Student: The target is the type II toxin-antitoxin system YafQ family toxin from Agrilactobacillus fermenti.

Target sequence: MIIKRANSFKRQYKKLKKSGYNMTLLDQAIAAVYYNDRPILKKLKDHPLRGKFNGDRELHIQGDWLLRYNIDADRLTLLLLATGTHRNVLGIE

Starting nanobody, numbered sequentially: QVQLVESGGSLVQPGGSLRLSCAASGRTDSINIMGWFRQAPGKEREFVAAILTFSDTTNYADSAKGRFTLSRDNTKNTVYLQMNSLKPDDTAVYYCAADPGLRLSRNPEPYDYWGQGTQVTVSS

The predicted pose of the binder on its target:
Amino acid sequence: MIIKRANSFKRQYKKLKKSGYNMTLLDQAIAAVYYNDRPILKKLKDHPLRGKFNGDRELHIQGDWLLRYNIDADRLTLLLLATGTHRNVLGIE
Amino acid sequence: QVQLVESGGSLVQPGGSLRLSCAASGRTDSINIMGWFRQAPGKEREFVAAILTFSDTTNYADSAKGRFTLSRDNTKNTVYLQMNSLKPDDTAVYYCAADPGLRLSRNPEPYDYWGQGTQVTVSS
Repeated sequence: MIIKRANSFKRQYKKLKKSGYNMTLLDQAIAAVYYNDRPILKKLKDHPLRGKFNGDRELHIQGDWLLRYNIDADRLTLLLLATGTHRNVLGIE
Repeated sequence: QVQLVESGGSLVQPGGSLRLSCAASGRTDSINIMGWFRQAPGKEREFVAAILTFSDTTNYADSAKGRFTLSRDNTKNTVYLQMNSLKPDDTAVYYCAADPGLRLSRNPEPYDYWGQGTQVTVSS
């Protein structure tokens, strides 16, 4: 499965790293998605999104920290779309 | 099928610097780990540094921290190992390694792809 990163994800990743967040937690969450590790995904409250983000999924890394992503099964591609606060990932407060 | 080609190995004096390159070709979009190992004569292949291509997270052996820097050129599927403050103990064949997985290993066995190696010699 190929991993691709949206420009927003790249920007948000850099911002979190500069702010001192534990980026190992994000890398571990991405690996859980990649390997379809169901126990870990359940612990991270992985779930589908609706409406504006229909077709996307999100999980909770820690506290207010989210990962929004999409799996294109036909192209075997994991798209990393956004990461950060609910505002940064979903555009809501 | 991924092919890895190292370059940049040379003879340098102690305290000198050297930059190694590893270019990947073939099905490179499936590679998620790239890194470097080294092997001195009579020794086992030893981890030097690796990078996760999706996050640019790097991991360094203790012997490399502070002296070596691993970087990537995403447009060329190439990783670079900048080696500064070289010591005679750094003399080895340096091998590029790559893997499609996301779990970085300091052991050589899990890595699927290897280059032919480039010789680095640090001597007066």

Tutor: All structures and binding outcomes here are in silico predictions, not measurements.

Student: What do p.Phe54Gly and p.Leu102Ile do to the nanobody?

Tutor: In CDR2, Phe54 lies against the target's Ile3, Asp27 and Ile30 and makes a backbone hydrogen bond to Arg5. In CDR3, Leu102 contacts the target's Ile3, Ala31 and Tyr34, with a backbone bond to Tyr35. Predicted affinity falls, and no reliable pose emerges. Losing the ring or branching nearer the backbone could each spoil the packing.

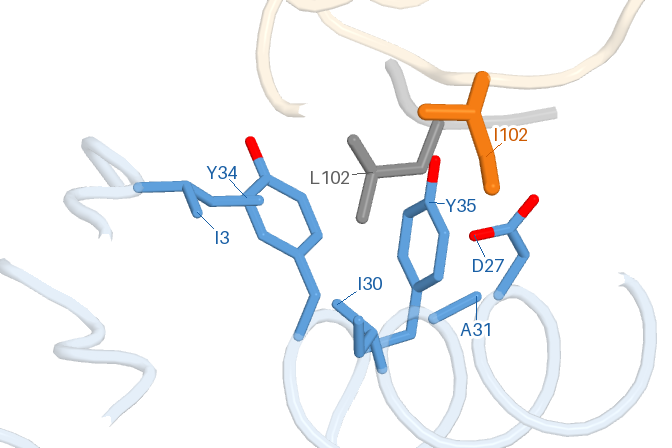
Overlay of p.Leu102Ile near the target's Ile3, Ala31 and Tyr34, with the old side chain gray, the new orange and target residues blue. Only one of the repeated predictions is pictured each time, with dashes for its possible hydrogen bonds; the text goes by what most predictions agree on, which may be fewer bonds.

Student: What about p.Asp29Glu, p.Pro100Met and p.Leu102Met?

Tutor: Asp29 in CDR1 grazes the target's Ile2, CDR3's Pro100 has a backbone bond to its Tyr34, and Leu102 sits as before. The mutant is predicted to be neutral. Glu29 leans on Ile2 and flexible Met102 also reaches Ile30 and Tyr35, but Met100 loses the bond, so gains and losses may cancel.

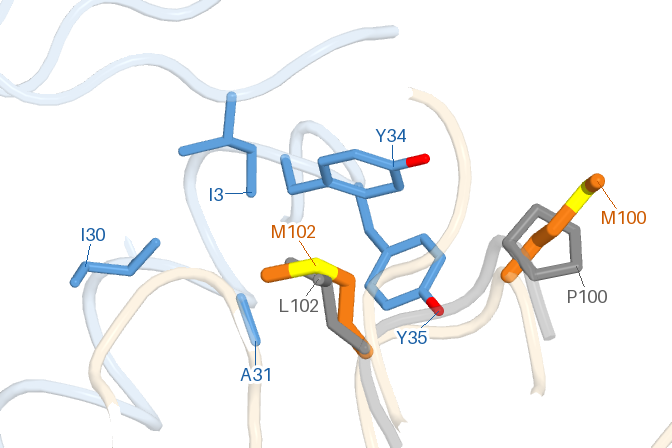
Replacements p.Leu102Met and p.Pro100Met beside the target's Ile3, Ile30 and Tyr34.

Student: And p.Ser55Asp with p.Leu104Tyr?

Tutor: CDR2's Ser55 rests against the target's Tyr13, bonds to it through backbone, and hydrogen-bonds to Asp27. CDR3's Leu104 has no lasting contact. The pair is predicted to weaken binding, leaving the pose uncertain. A carboxylate beside Asp27 may be repelled.

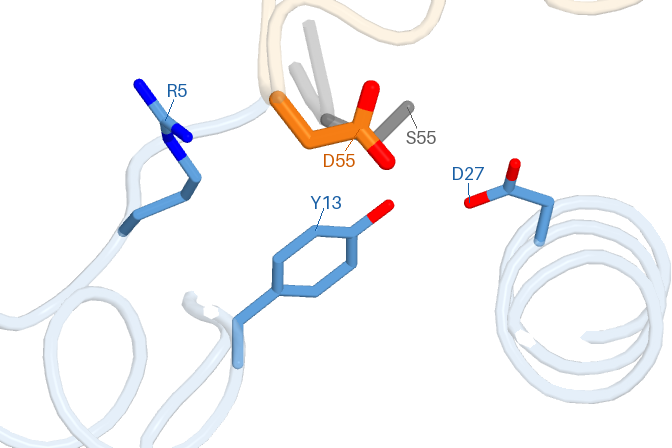
Overlay of p.Ser55Asp near the target's Arg5, Tyr13 and Asp27.

Student: How do p.Ser55Arg and p.Leu102Phe fare?

Tutor: These alter the serine by the target's Asp27 and the leucine by its Ile3. The model finds this mutant less likely to bind and cannot place it reliably. Arginine complements Asp27 in charge, but either new side chain may be too bulky.

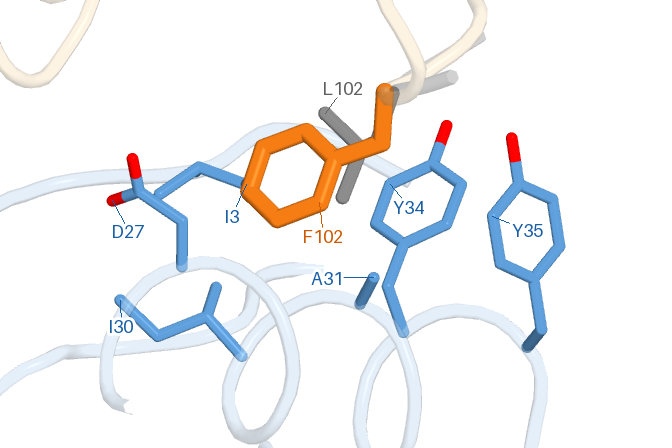
Overlay of p.Leu102Phe among the target's Ile3, Ala31 and Tyr34.

Student: What of p.Ser55His with p.Pro100Ile?

Tutor: Ser55 bonds to the target's Tyr13 and Asp27, and Pro100 to its Tyr34. The combination is predicted to be deleterious, without a dependable pose. Histidine may not reproduce serine's short-range hydrogen bond, although losing proline could also matter.

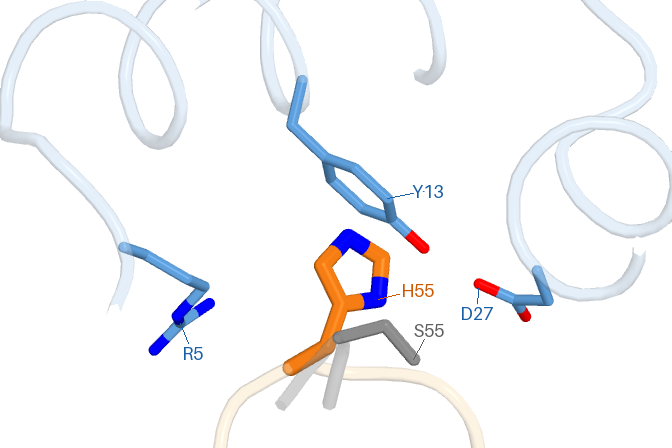
Overlay of p.Ser55His near the target's Tyr13 and Asp27.

Student: Suppose CDR3 takes p.Leu104Tyr and p.Asn107Ile?

Tutor: Neither original residue keeps contact with the target. Predicted affinity falls, and the pose becomes uncertain. Contacts don't explain this; the loop's own shape may be disturbed.

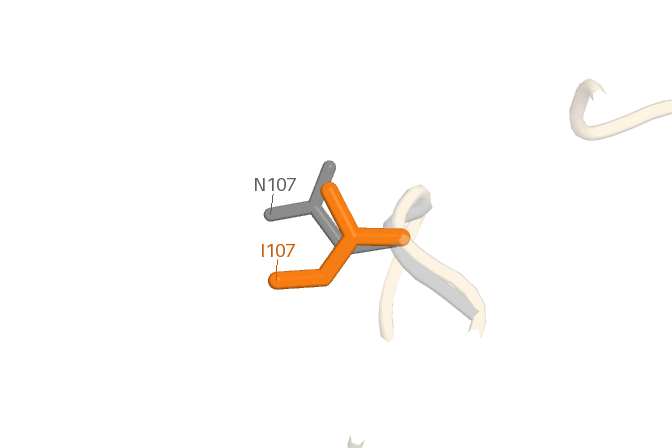
Overlay of p.Asn107Ile, with no target residue close enough to draw.

Student: What happens with p.Thr53Val and p.Leu102Tyr?

Tutor: Thr53 in CDR2 just brushes the target's Arg5, while Leu102 covers its Ile3, Ala31 and Tyr34. Predicted affinity rises sharply, and this becomes the parent sequence. Tyr102 lies against Ile3, Asp27, Ile30 and Ala31, keeps the backbone bond to Tyr35, and hydrogen-bonds to Asp27. A ring with a hydroxyl plausibly suits a greasy patch with an acidic edge, though Val53, without steady contact, may contribute indirectly. The binder's Ser30 and Asn32 now meet Ile2 and Ile3 respectively, Phe54 shifts from Ile30 toward Lys10, and Pro100 loses its bond.

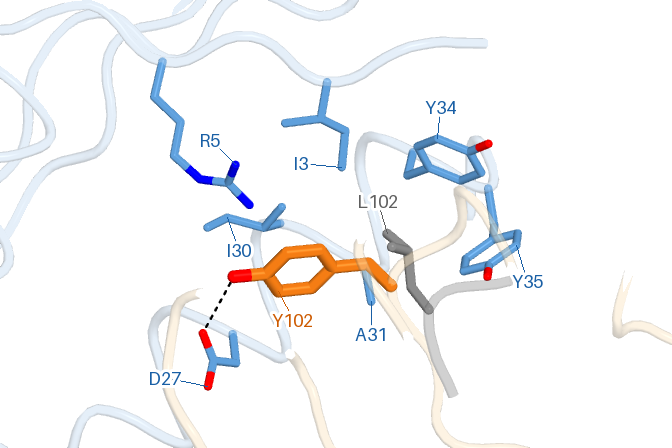
Replacement p.Leu102Tyr among the target's Ile3, Asp27, Ile30 and Ala31.

Student: From there, what about p.Leu52Ala, p.Phe54Trp and p.Tyr102Lys?

Tutor: CDR2's Leu52 skims the target's Asp27, Phe54 lies along its Arg5, Lys10 and Tyr13, and Tyr102 fills the Ile3 patch. These are predicted to be very harmful, with no trustworthy pose. Lysine may be a poor substitute for a ring on this largely nonpolar surface.

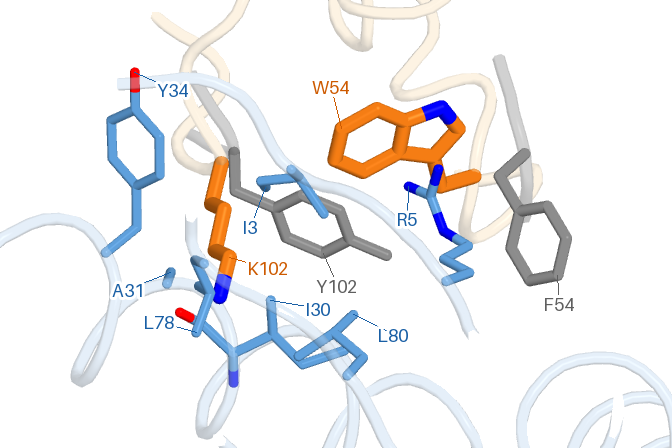
Overlay of p.Tyr102Lys and p.Phe54Trp near the target's Ile3, Arg5 and Ile30.

Student: And p.Asn32Leu, p.Ser55Ala and p.Tyr102Leu?

Tutor: CDR1's Asn32 touches the target's Ile3 and hydrogen-bonds to Arg5. Ser55 now meets its Tyr13 and Lys17, and Tyr102 bonds to Asp27. Predicted affinity falls steeply, and the model settles on no pose. Each replacement removes a polar group, so lost hydrogen bonding is a likely cause.

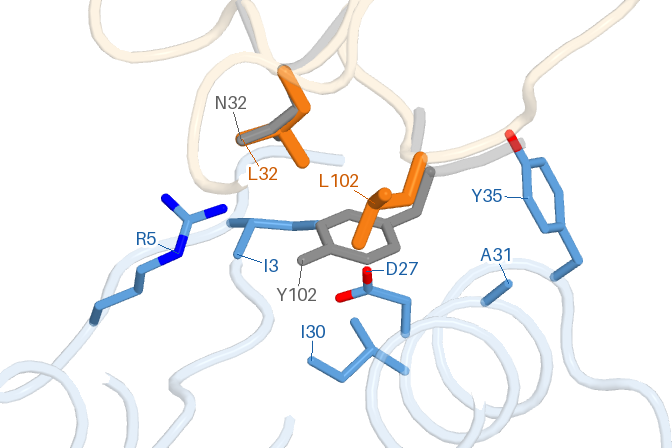
Overlay of p.Tyr102Leu and p.Asn32Leu near the target's Ile3, Arg5 and Asp27.

Student: How about p.Ser30Asn, p.Leu52Phe and p.Tyr102Ser?

Tutor: CDR1's Ser30 rests on the target's Ile2, Leu52 grazes its Asp27, and Tyr102 spans Ile3 to Asp27. The mutant is far less likely to bind, by the model, and its placement is unclear. Serine keeps a hydroxyl but probably lacks tyrosine's reach.

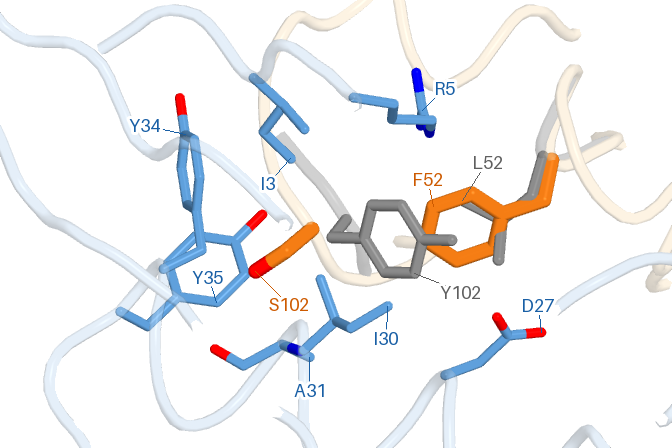
Overlay of p.Tyr102Ser and p.Leu52Phe near the target's Ile3, Asp27 and Ile30.

Student: What do p.Phe54Trp, p.Pro100Ile and p.Pro110Ala do?

Tutor: Phe54 contacts the target's Arg5, Lys10 and Tyr13. Pro100 lightly touches its Met1, Ile3 and Tyr34, and CDR3's Pro110 has no regular partner. The set is predicted to strengthen binding and becomes the parent sequence. Trp54 keeps the same neighbors, and Ile100 grazes Met1 and Tyr34, while Asn32 and Ser55 lose some packing. The broader indole may better cover the long basic side chains, or removing prolines may relax CDR3. Notably, Trp54 and Ile100 each appeared earlier in a losing combination.

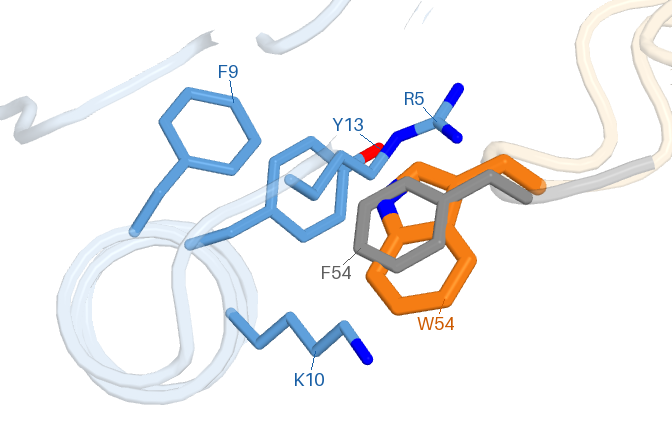
Replacement p.Phe54Trp beside the target's Arg5, Lys10 and Tyr13.

Student: What about p.Trp54Phe, p.Tyr102Leu and p.Asp112Leu?

Tutor: Trp54 and Tyr102 occupy the target's Arg5 and Ile3 patches, while CDR3's Asp112 makes no steady contact. The mutant is predicted to be strongly deleterious. The pose shifts: Phe54 returns to Ile3 and Ile30, Leu102 has no bond to Asp27, Asn32 loses Arg5, and the binder's framework Arg72 approaches that like-charged residue. This suggests that the larger aromatics help set the binder's orientation.

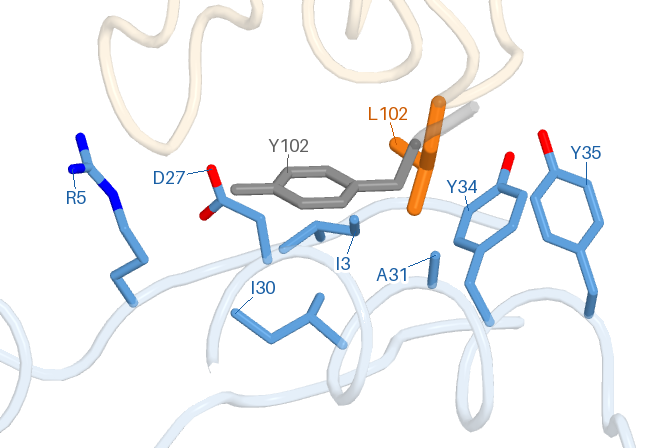
Replacement p.Tyr102Leu among the target's Ile3, Asp27 and Tyr34.

Student: And p.Asp56Glu with p.Arg103Trp?

Tutor: CDR2's Asp56 only just reaches the target's Lys17. CDR3's Arg103 lies against its Tyr35, with a backbone bond too. Predicted affinity falls, even though Glu56 forms a salt bridge with Lys17 and Trp103 keeps the Tyr35 contacts. The contacts leave this unexplained, but arginine's charge may suit the tyrosine ring.

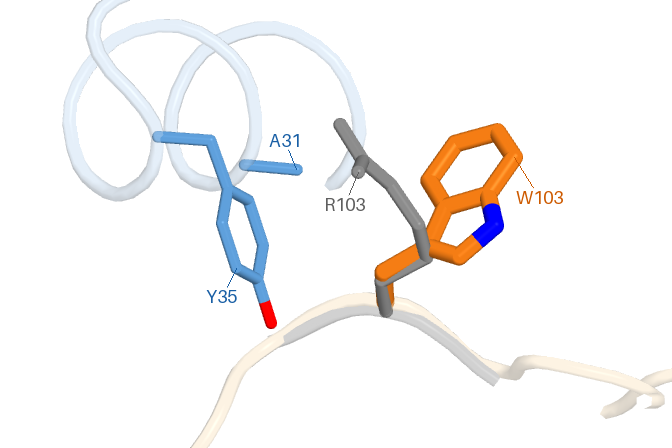
Replacement p.Arg103Trp near the target's Ala31 and Tyr35.

Student: How do p.Ile100Val, p.Gly101Phe and p.Tyr102Phe fare?

Tutor: Ile100 skims the target's Met1 and Tyr34, Gly101 its Tyr34 and Tyr35, and Tyr102 bonds to Asp27. These are predicted to weaken binding greatly, with no credible pose. Phe102 lacks the hydroxyl, but a ring replacing glycine could also crowd the loop.

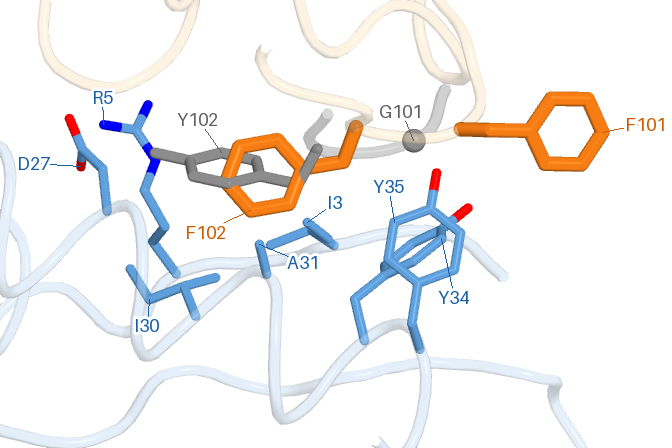
Replacements p.Tyr102Phe and p.Gly101Phe near the target's Asp27, Tyr34 and Tyr35.

Student: What if p.Ile100Val comes with p.Arg103Tyr?

Tutor: Ile100 brushes the target's Met1 and Tyr34, and Arg103 rests on its Tyr35. The pair is predicted to be harmful, although the contacts persist. Again an aromatic displaces arginine, so the lost charge is a suspect, but only that.

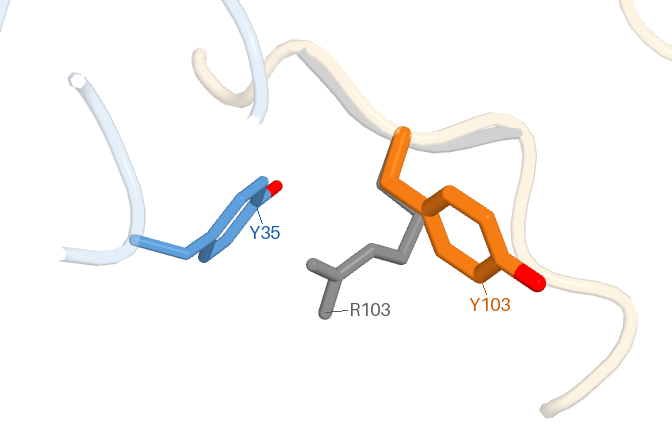
Replacement p.Arg103Tyr beside the target's Tyr35.

Student: What of p.Ile33Val and p.Leu52Tyr?

Tutor: Ile33 in CDR1 has no lasting target contact, and Leu52 now lies against the target's Asp27. The pair is predicted to be beneficial, giving a new parent sequence. Tyr52 also rests on Asp27, Val33 stays clear, and Arg103 loses its backbone bond to Tyr35. Tyrosine may suit an acidic neighbor better than leucine does, but the contacts offer no clear explanation.

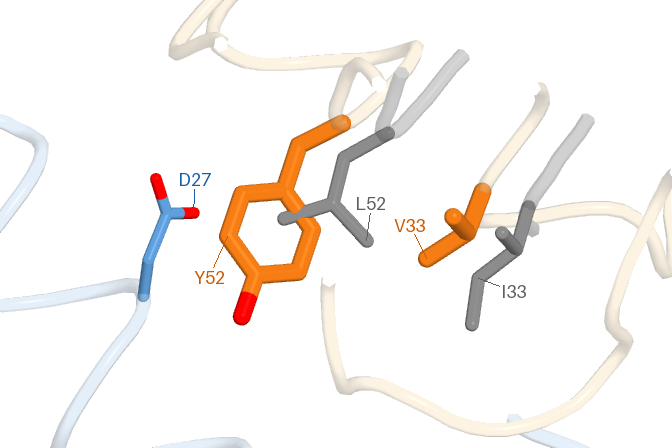
Replacements p.Leu52Tyr and p.Ile33Val, with the target's Asp27.

Student: And p.Asp56Ser, p.Asp99Asn and p.Gly101Asn?

Tutor: Asp56 now forms a salt bridge with the target's Lys17. CDR3's Asp99 grazes its Tyr35, and Gly101 both Tyr34 and Tyr35. Predicted affinity falls a long way, and the pose is unresolved. Losing the bridge or glycine's flexibility could be responsible.

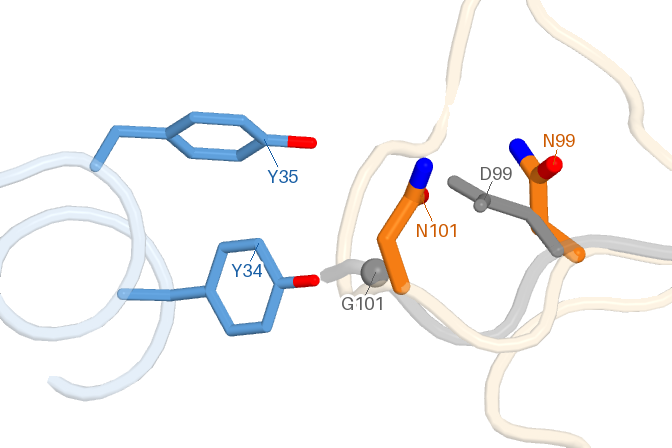
Replacements p.Gly101Asn and p.Asp99Asn near the target's Tyr34 and Tyr35.

Student: What about p.Ser55Tyr with p.Tyr102Thr?

Tutor: Both original residues hydrogen-bond to the target's Asp27, and Ser55 also bonds to its Tyr13. The model rates this mutant much less likely to bind and gives no firm pose. Both positions keep a hydroxyl, but probably at the wrong distance.

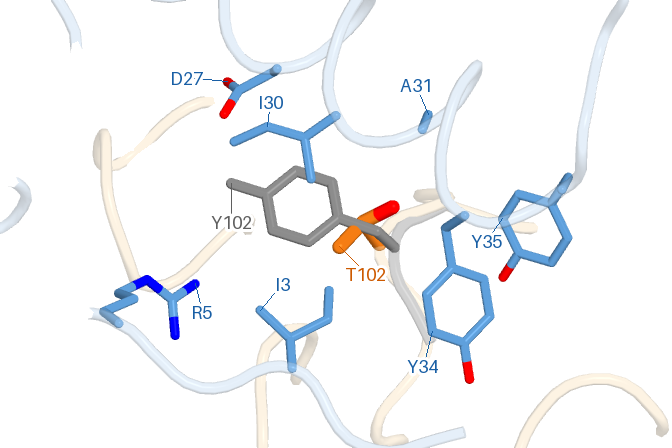
Overlay of p.Tyr102Thr near the target's Ile3, Asp27 and Ile30.

Student: And p.Gly101Asn with p.Tyr102His?

Tutor: Gly101 sits lightly by the target's Tyr34 and Tyr35, while Tyr102 covers its Ile3, Ile30 and Ala31 and bonds to Asp27. The pair is predicted to be severely deleterious, with no convincing pose. Histidine may be too short and polar, and asparagine may strain the loop.

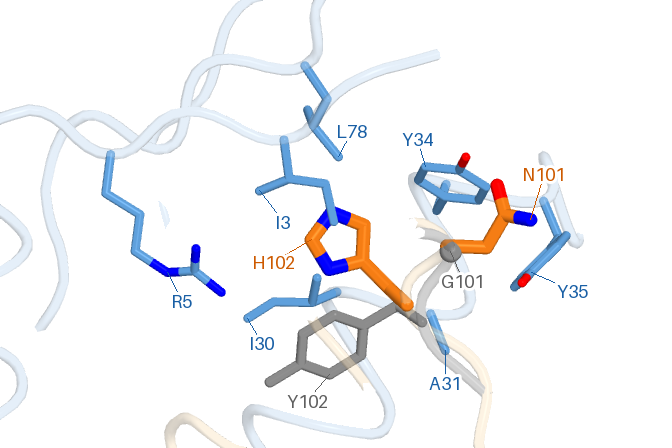
Overlay of p.Tyr102His and p.Gly101Asn near the target's Ile3, Tyr34 and Tyr35.

Student: Which design comes out best?

Tutor: The current parent sequence, carrying p.Ile33Val, p.Leu52Tyr, p.Thr53Val, p.Phe54Trp, p.Pro100Ile, p.Leu102Tyr and p.Pro110Ala. Its predicted affinity is far above the starting nanobody's, and its interface is modelled confidently.

Final sequence: QVQLVESGGSLVQPGGSLRLSCAASGRTDSINVMGWFRQAPGKEREFVAAIYVWSDTTNYADSAKGRFTLSRDNTKNTVYLQMNSLKPDDTAVYYCAADIGYRLSRNPEAYDYWGQGTQVTVSS

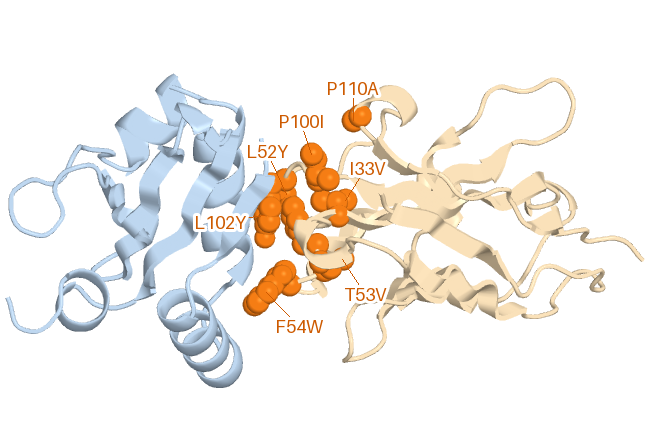
The final complex, with the target pale blue, the binder pale orange and side chains that differ from the start as orange spheres.

Student: So what does this target want from a binder?

Tutor: The predictions favor tyrosine at binder position 102, covering the target's Ile3, Ile30 and Ala31 while hydrogen-bonding to Asp27. That aspartate also takes hydrogen bonds from the binder's Ser55 and Thr57, with Tyr52 alongside. They favor a broad aromatic, Trp54, against the target's Arg5, Lys10 and Tyr13. Around these, the binder's Asn32 bonds to Arg5, Asp56 pairs with Lys17, and Arg103 lies on Tyr35.

The predictions argue against giving up Tyr102, Ser55 or Gly101, and against aromatics at 103. Since every mutant combines replacements, these are patterns rather than isolated effects, and an added contact alone does not promise higher predicted affinity.